Learning to design a nanobody against RecR

The target is recombination protein RecR from an Elusimicrobiota bacterium: MKSKVLDILAQALRYSFPHVGPRQAERMALKLLVLREEEFNHLTDSMTQARRRITRCDLCQDLTESKRCKICANPERNHGVVCVVENPQDVEAIEASRSYFGLYHVLHGSLEPKMETGLAGPGGLTLESLWTRLEGDPLIQEVILALDYDTRGELTSLYLTREIKKNFPSLKLTRIGGGLPFGGEVLYMDPATLRQALQARIDLNRQADKAEIGA

The starting binder is this nanobody (VHH): QVQLQESGGGLVQAGGSLRLSCAASGNTSSIYFMGWYRQAPGKEREFVAGIWRNGNAFYADSVKGRFTISRDNAKNTVYLQMNSLKPEDTAVYYCAVGDVFSEPRGGGLDYWGQGTQVTVSS

Predicted structure:
Amino acid sequence: MKSKVLDILAQALRYSFPHVGPRQAERMALKLLVLREEEFNHLTDSMTQARRRITRCDLCQDLTESKRCKICANPERNHGVVCVVENPQDVEAIEASRSYFGLYHVLHGSLEPKMETGLAGPGGLTLESLWTRLEGDPLIQEVILALDYDTRGELTSLYLTREIKKNFPSLKLTRIGGGLPFGGEVLYMDPATLRQALQARIDLNRQADKAEIGA
Amino acid sequence: QVQLQESGGGLVQAGGSLRLSCAASGNTSSIYFMGWYRQAPGKEREFVAGIWRNGNAFYADSVKGRFTISRDNAKNTVYLQMNSLKPEDTAVYYCAVGDVFSEPRGGGLDYWGQGTQVTVSS
């Protein structure tokens, strides 16, 4: 079927969701058009309500129905440590491991190989909330990078390492490490593996010290 | 290996005050969390107050407004100022410490002191 309206809908779906190709976006668009009225209205109402009621935590950017998420609002957690993750599901995975009791920061994206600035993926990666947080809270003692072991995660980690060392040189900077297979994602790690990776995190300040000496 | 030594316990009349101290020695560079716990006879050990290395402090509801926790990072020492003491505060008070990932109420703290007795007479 050739239709300009269908093509616009499929293109909107393709550009709104990661890992959706043109063919899958067209299938989604066609399915939306044949839903019963009640099913379609439920879907659109659900999308509207979720968008209206869910916001980003004003501290860590995780999705929450309140101004500040339950993790950041918990005074018993270690507010001196911030674990940087790519998406909300990574927070859930690390929480389920019961191996970390600090705070998080959610990037909602990663760097792409073609882009050297902080804008990547659908909706773009923004780091300004992270910089504002680190500038505004001198009591943060450590940042842990818990990004996936893939090309985008490595590029993002390298970029964050450079910027944090430059702008926050007294801050301890580490990266989740140990035992992760190439292409491993934090989201799919079992609890014991996550615990070991946090315990064996790599001190990125010491690697920078060697590079500075060699330069 | 961390060793903890509590001090400052004793007998006090209701409404009085005591100050507990707990000094840590050994490999103290790993200490991020320091906390106070108590166990009354026939009861389970309960959380009293905790403080992170950055100075962030928090308390059990039963002691809020009466107890103040503080720490001296240079001396690796945590203090508990206990004011307006009640007979219900009578217990053995324990100091405990944990690393950067510790969960204060989860029971996963690695190092505990021997305890100091606090007795509040009516």

The site includes target loop P75–G80, nearby V81, L139, Q141 and E142, and a largely hydrophobic patch around Y100, I144, L198 and R201. At the start, binder W52, N56 and F58 in CDR2 lie along the loop. In CDR3, binder V100 hydrogen-bonds through its backbone to target N78, binder F101 covers the patch, and binder R105 forms a salt bridge with target E76.

Numbering is sequential along each chain, not by an antibody scheme, and both chains have an F101. All structures and binding effects here are computed rather than measured. Each mutant is built from and compared with the reference, the best design so far.

Q: Is the mutant with F58→R and P104→A predicted to lose affinity for RecR?

A: Yes, a large loss is predicted. In the reference, binder F58 rests against target E76, and binder P104 against target F101. The mutant cannot be placed reliably, so its contacts are unknown. Losing either an aromatic face or proline's rigidity could be responsible.

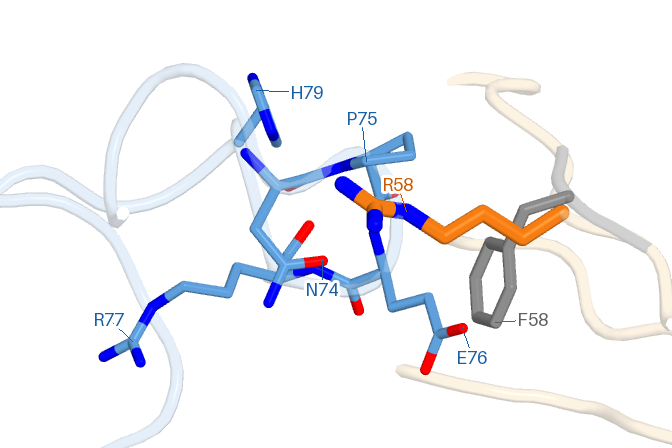
F58→R overlaid on the reference pose near target P75, E76 and R77, with the old side chain gray, the new one orange and target residues blue. Here and below, any dashes link polar atoms that lie close in one sampled model; only those that persist from model to model count as bonds in the text.

Q: Should the mutant with F58→I and E103→P retain less affinity than the reference?

A: Yes, it is computed to retain far less. The swaps replace the ring beside target E76 and a CDR3 glutamate touching target F101. No dependable binding geometry emerges. Proline might distort CDR3, but the two effects cannot be separated.

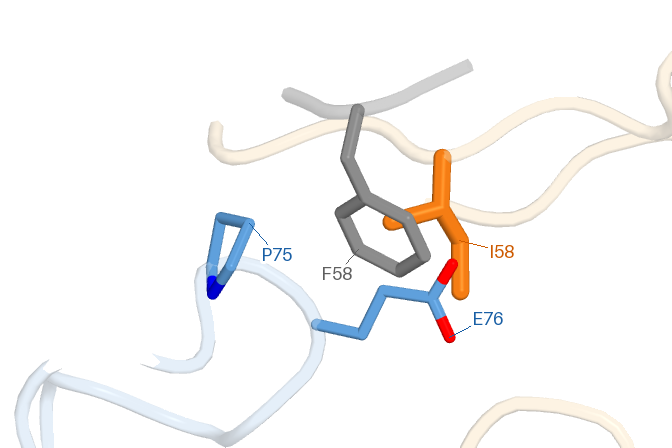
F58→I beside target P75 and E76.

Q: Could R53→L weaken the modelled interaction?

A: Unlikely; it is predicted to stay similar, so the reference stands. Arginine and leucine both lean on target Q141 from CDR2, suggesting that the positive charge adds little.

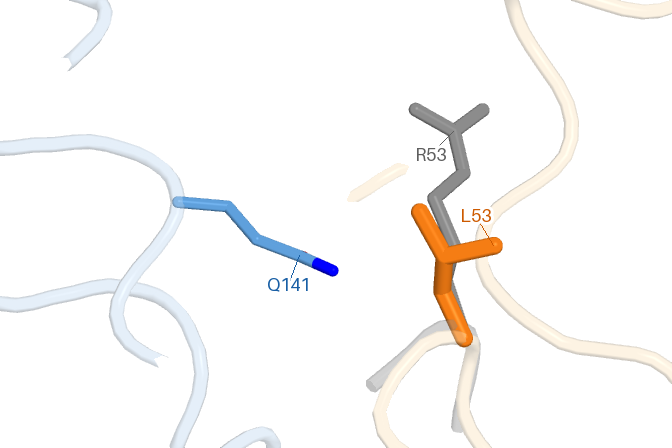
R53→L beside target Q141.

Q: Do Y32→W and E103→D together affect predicted binding?

A: They seem to: computed binding improves, and this mutant becomes the reference. In CDR1, tyrosine only grazes target N78, Q141 and E142, whereas tryptophan settles against N78 and Q141. Binder D103 keeps the contact with target F101. The larger ring plausibly fills a gap, though this pair alone cannot assign credit.

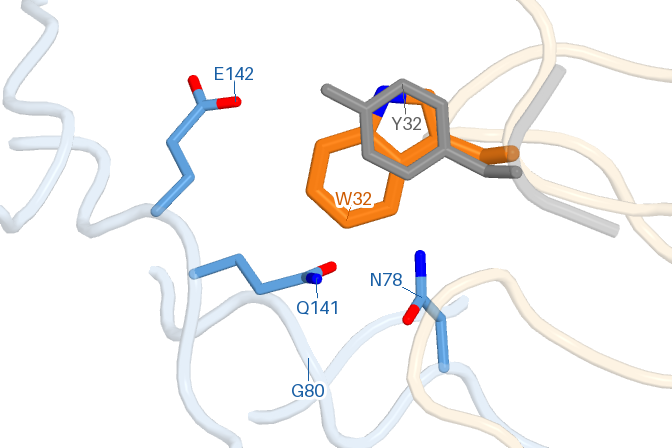
Y32→W among target N78, G80, Q141 and E142.

Q: Tighter or looser predicted binding after N54→G?

A: Tighter, by prediction, and G54 joins the reference. In the outgoing reference, this CDR2 asparagine merely brushes target H79, G80, L139 and Q141; glycine brushes L139 and Q141. These contacts do not explain the gain, although glycine may let the loop turn with less strain.

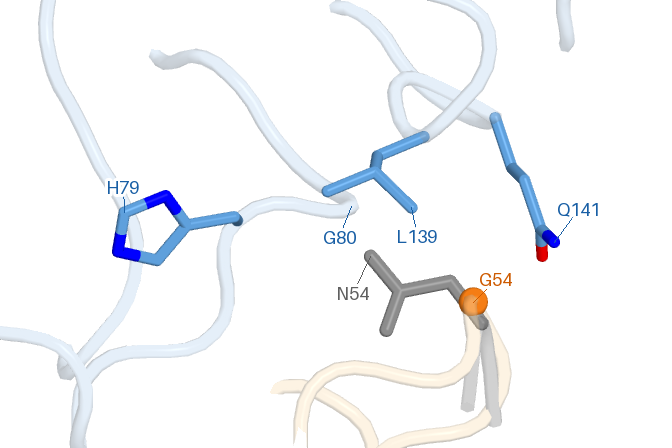
N54→G near target H79, G80, L139 and Q141.

Q: Does the mutant with G54→W and P104→L lose modelled affinity?

A: Yes, the predicted loss is large, and where the mutant sits is uncertain. Tryptophan adds bulk near target L139 and Q141, while leucine replaces the proline resting on target F101. Crowding or a floppier CDR3 could explain the result.

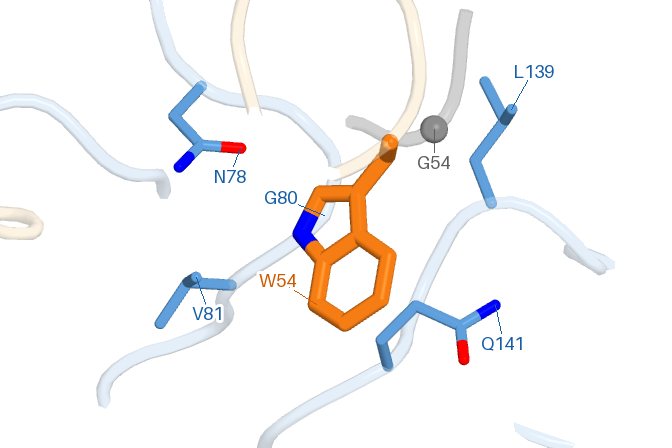
G54→W near target N78, G80, L139 and Q141.

Q: Is less affinity expected to remain after W52→M and F101→L?

A: Yes, far less is predicted. Binder W52 normally hydrogen-bonds to the backbone of target E76 and lies against R77 and N78, while binder F101 covers the hydrophobic patch. The new contacts cannot be modelled with confidence. Both replacements are nonpolar but lack aromatic rings, and methionine cannot donate that hydrogen bond, so either may be costly.

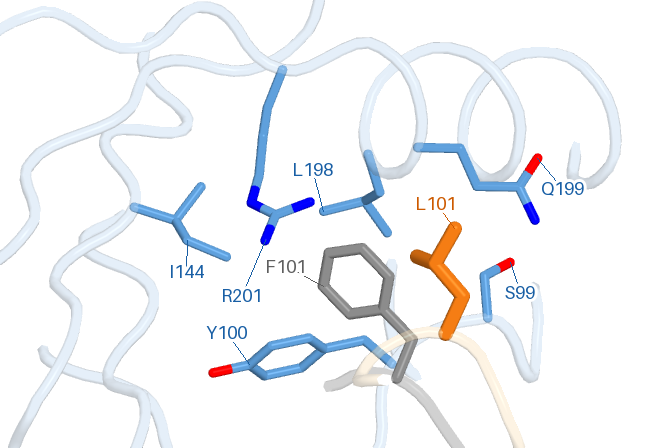
F101→L overlaid on the reference pose near target Y100, I144, L198 and R201.

Q: Could G54→R with F101→D weaken the predicted interaction?

A: Yes, it is expected to weaken greatly, and no trustworthy arrangement is found. Aspartate probably suits the patch around target I144 and L198 poorly, since burying a charge is expensive. Arginine also adds bulk near target L139 and may share the blame.

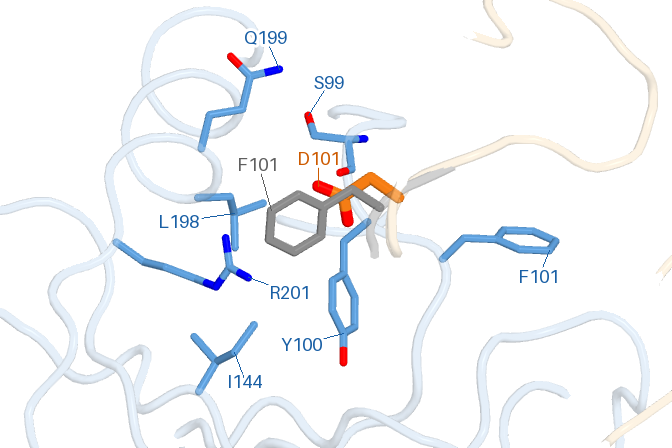
F101→D overlaid on the reference pose near target Y100, I144, L198 and R201.

Q: Does D103→E affect how the nanobody is predicted to bind?

A: It doesn't appear to, so D103 stays. Either acidic side chain rests on target F101. Because undoing this swap changes so little, Y32→W probably accounts for their earlier joint gain.

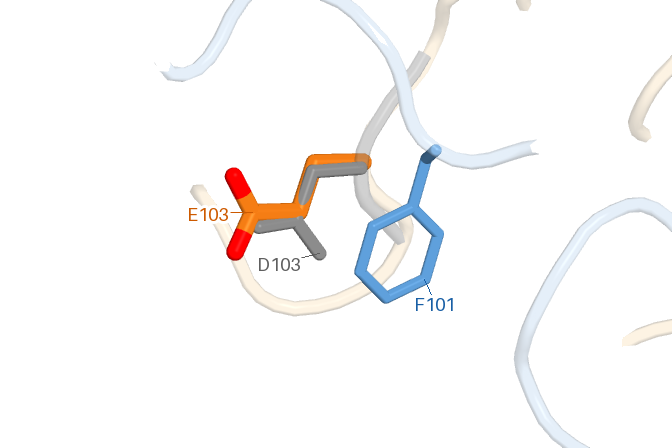
D103→E beside target F101.

Q: Tighter or looser modelled binding after R53→L and S102→T?

A: Tighter, as computed, and both swaps enter the reference. Binder L53 gives up arginine's contact with target Q141, and T102 in CDR3, like serine, only skims target F101. Elsewhere, binder N56 gains a hydrogen bond to the backbone of target H79, and binder F58 reaches target P75. The benefit may therefore be indirect. R53→L alone is neutral in the starting design, which points to T102 or the combination without proving either.

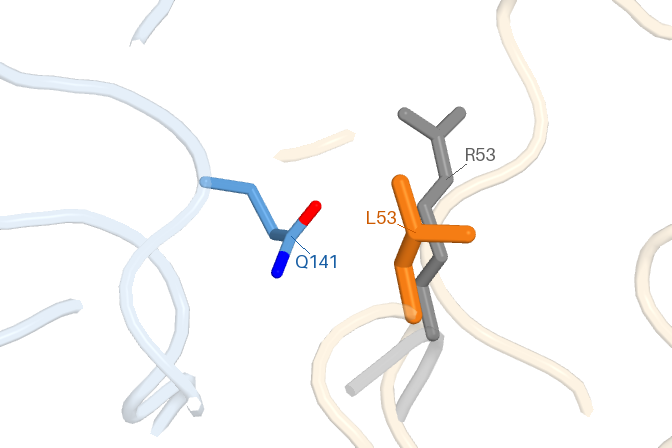
R53→L near target Q141.

Q: Is the N56→Y mutant expected to lose affinity?

A: Yes, predicted affinity falls. Asparagine hydrogen-bonds to the backbone of target P75, R77 and H79. Tyrosine still touches H79, reaches target L139 and hydrogen-bonds to D137, but forfeits those backbone bonds; binder W32 also parts from target G80. A compact amide appears to match this loop better.

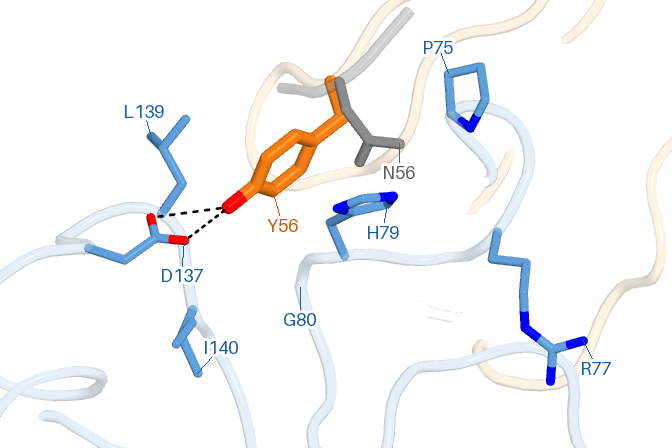
N56→Y among target P75, R77, H79, D137 and L139.

Q: Does the mutant with F58→L and V100→G retain less computed affinity than the reference?

A: Yes, it is predicted to retain far less. Leucine keeps target E76 but misses P75. Glycine loses valine's contact with target V81 and its backbone hydrogen bond to N78, perhaps through added flexibility. Binder W52 and F101 find new contacts, but F101 leaves target L198 and binder N56 loses its bond to target H79. Neither swap can be singled out.

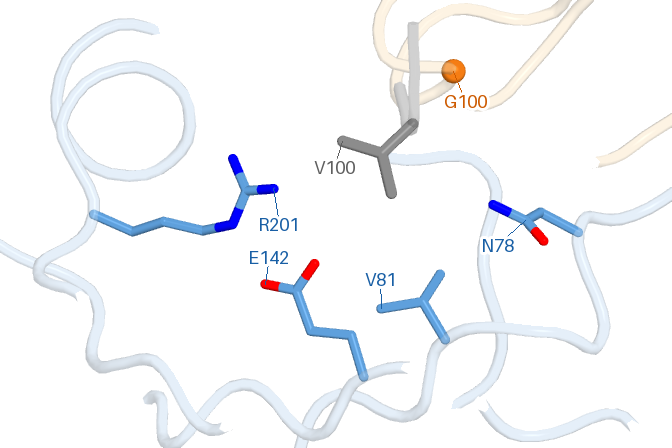
V100→G near target N78, V81, E142 and R201.

Q: Could G54→D with F58→M weaken the modelled interaction?

A: Yes, a sharp weakening is predicted, with the mutant's position unresolved. Aspartate puts charge near target L139 and restricts the binder's backbone, while flexible methionine replaces the ring against target P75 and E76. Either might unsettle CDR2.

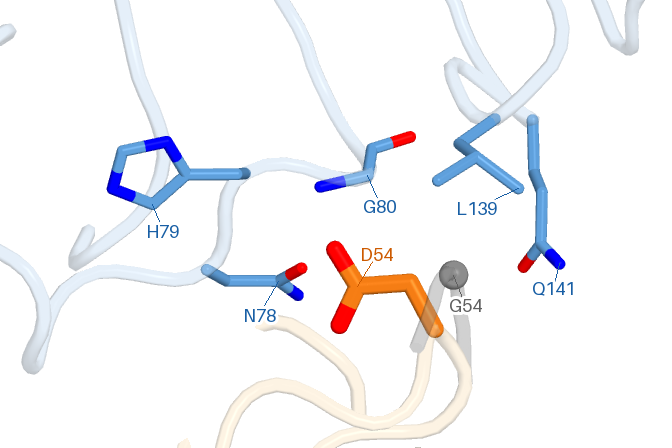
G54→D near target H79, G80, L139 and Q141.

Q: Do G54→Q and F101→V change predicted binding?

A: They seem to: modelled binding weakens. Unlike glycine, glutamine hydrogen-bonds to target N78 and presses against G80 and L139. Valine, however, keeps only target Y100, losing I144, L198, Q199 and R201. Binder N56 and F58 also slip from target H79 and P75, respectively. The uncovered patch is a plausible cause, though glutamine may contribute.

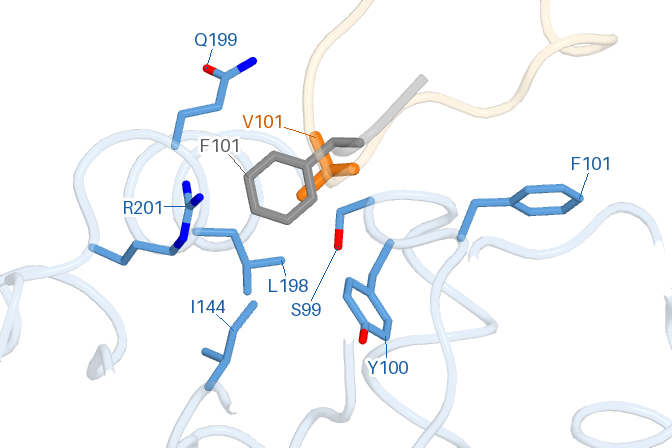
F101→V facing target Y100, I144, L198, Q199 and R201.

Q: Tighter or looser computed binding after F101→I and R105→H?

A: Looser, by prediction. Isoleucine holds target Y100, L198 and Q199 but misses I144 and R201. Histidine trades the salt bridge with target E76 for a hydrogen bond. Binder V100 picks up target R201, while binder F58 loses target P75. Shorter reach at either swapped position, or the lost charge, could matter.

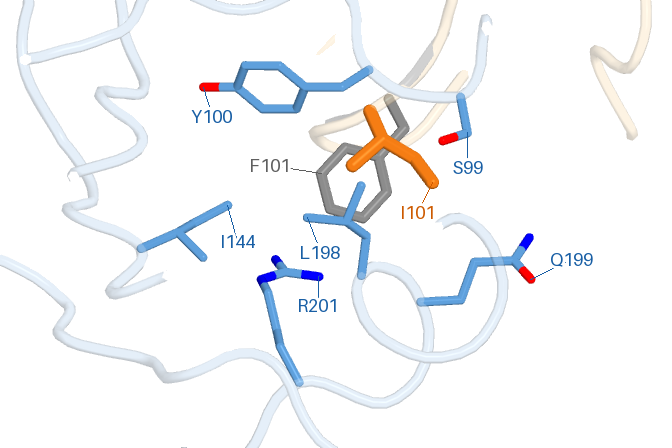
F101→I facing target Y100, I144, L198, Q199 and R201.

Q: Does the W32→Q mutant lose predicted affinity?

A: Yes, computed affinity drops. Tryptophan spans target N78, G80, Q141 and E142, whereas glutamine scarcely reaches N78. This lone swap suggests that even a polar surface can favor a broad ring.

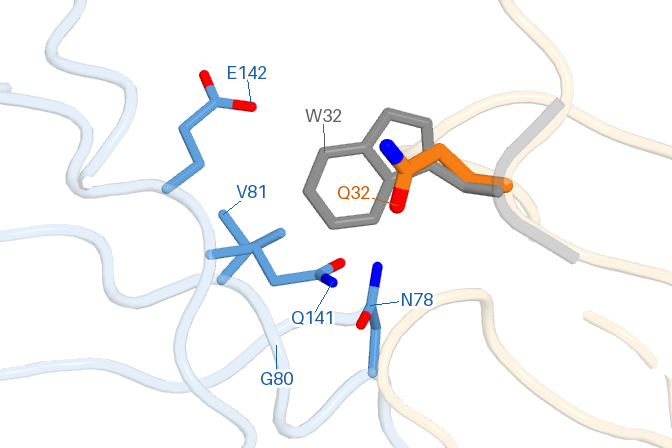
W32→Q among target N78, G80, Q141 and E142.

Q: Is the V100→L mutant expected to retain less affinity than the reference?

A: No, it is predicted to retain about the same, and V100 stays. Leucine preserves the backbone hydrogen bond to target N78 and the contact with V81. Binder W32 gains target V81 while binder F101 loses target I144, possibly an even trade.

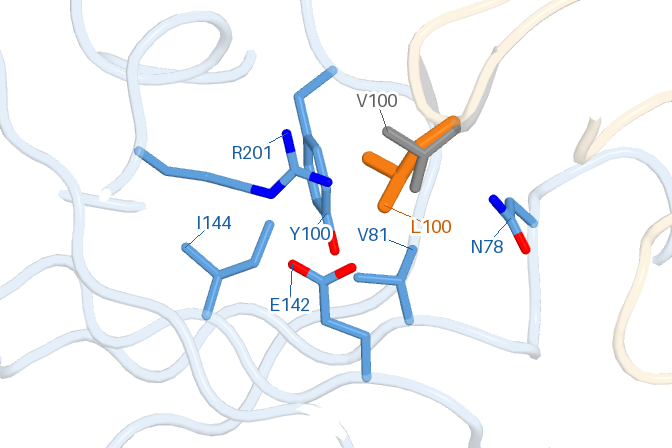
V100→L near target N78, V81 and I144.

Q: Could W32→A with F101→E weaken the computed interaction?

A: Yes, it is predicted to weaken severely. Alanine keeps no lasting contact where tryptophan spans target N78 and its neighbors. Glutamate touches only target Q199, hydrogen-bonding to its backbone, and binder V100 loses its bond to target N78. Both missing rings probably contribute.

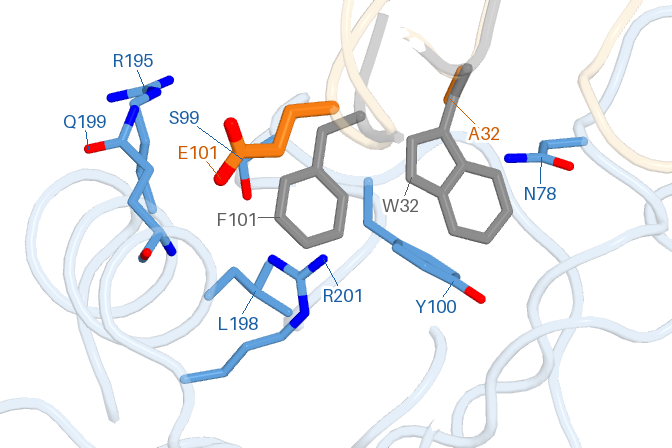
F101→E and W32→A with target N78, Y100, L198, Q199 and R201.

The best design carries Y32→W, R53→L, N54→G, S102→T and E103→D. Its interface is modelled with confidence, and it is predicted to bind far better than the start: QVQLQESGGGLVQAGGSLRLSCAASGNTSSIWFMGWYRQAPGKEREFVAGIWLGGNAFYADSVKGRFTISRDNAKNTVYLQMNSLKPEDTAVYYCAVGDVFTDPRGGGLDYWGQGTQVTVSS

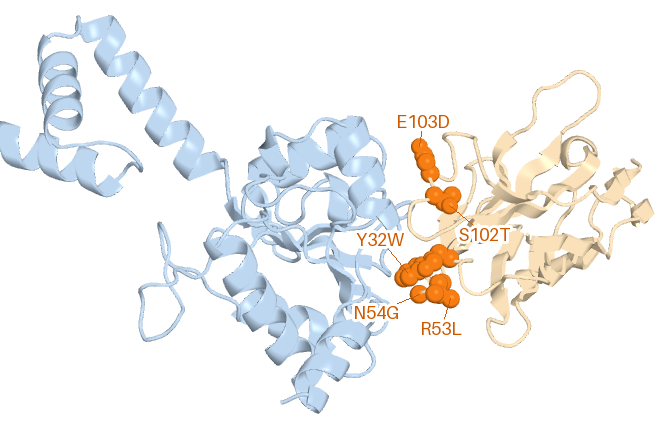
The whole final complex, with RecR pale blue, the binder pale orange and side chains that differ from the start as orange spheres.

The predictions favor a binder that combines broad aromatic contacts with hydrogen bonds to the target loop. Binder W32 covers target N78 and Q141, and binder F101 spans the patch around target Y100, I144 and L198. The small amide of binder N56 suits the loop's exposed backbone. Binder position 100 accepts valine or leucine against target V81, position 103 takes either acid, and position 54 favors glycine over asparagine. Binder L53 and T102 help as a pair.

Binder W52 and F58 along the loop, P104 against target F101, and positively charged R105 opposite target E76 also look worth keeping, although the evidence for them, as for binder F101, comes only from paired swaps. The predictions argue against smaller or charged replacements for the binder's interface rings, tyrosine at 56 and, less certainly, glycine at 100.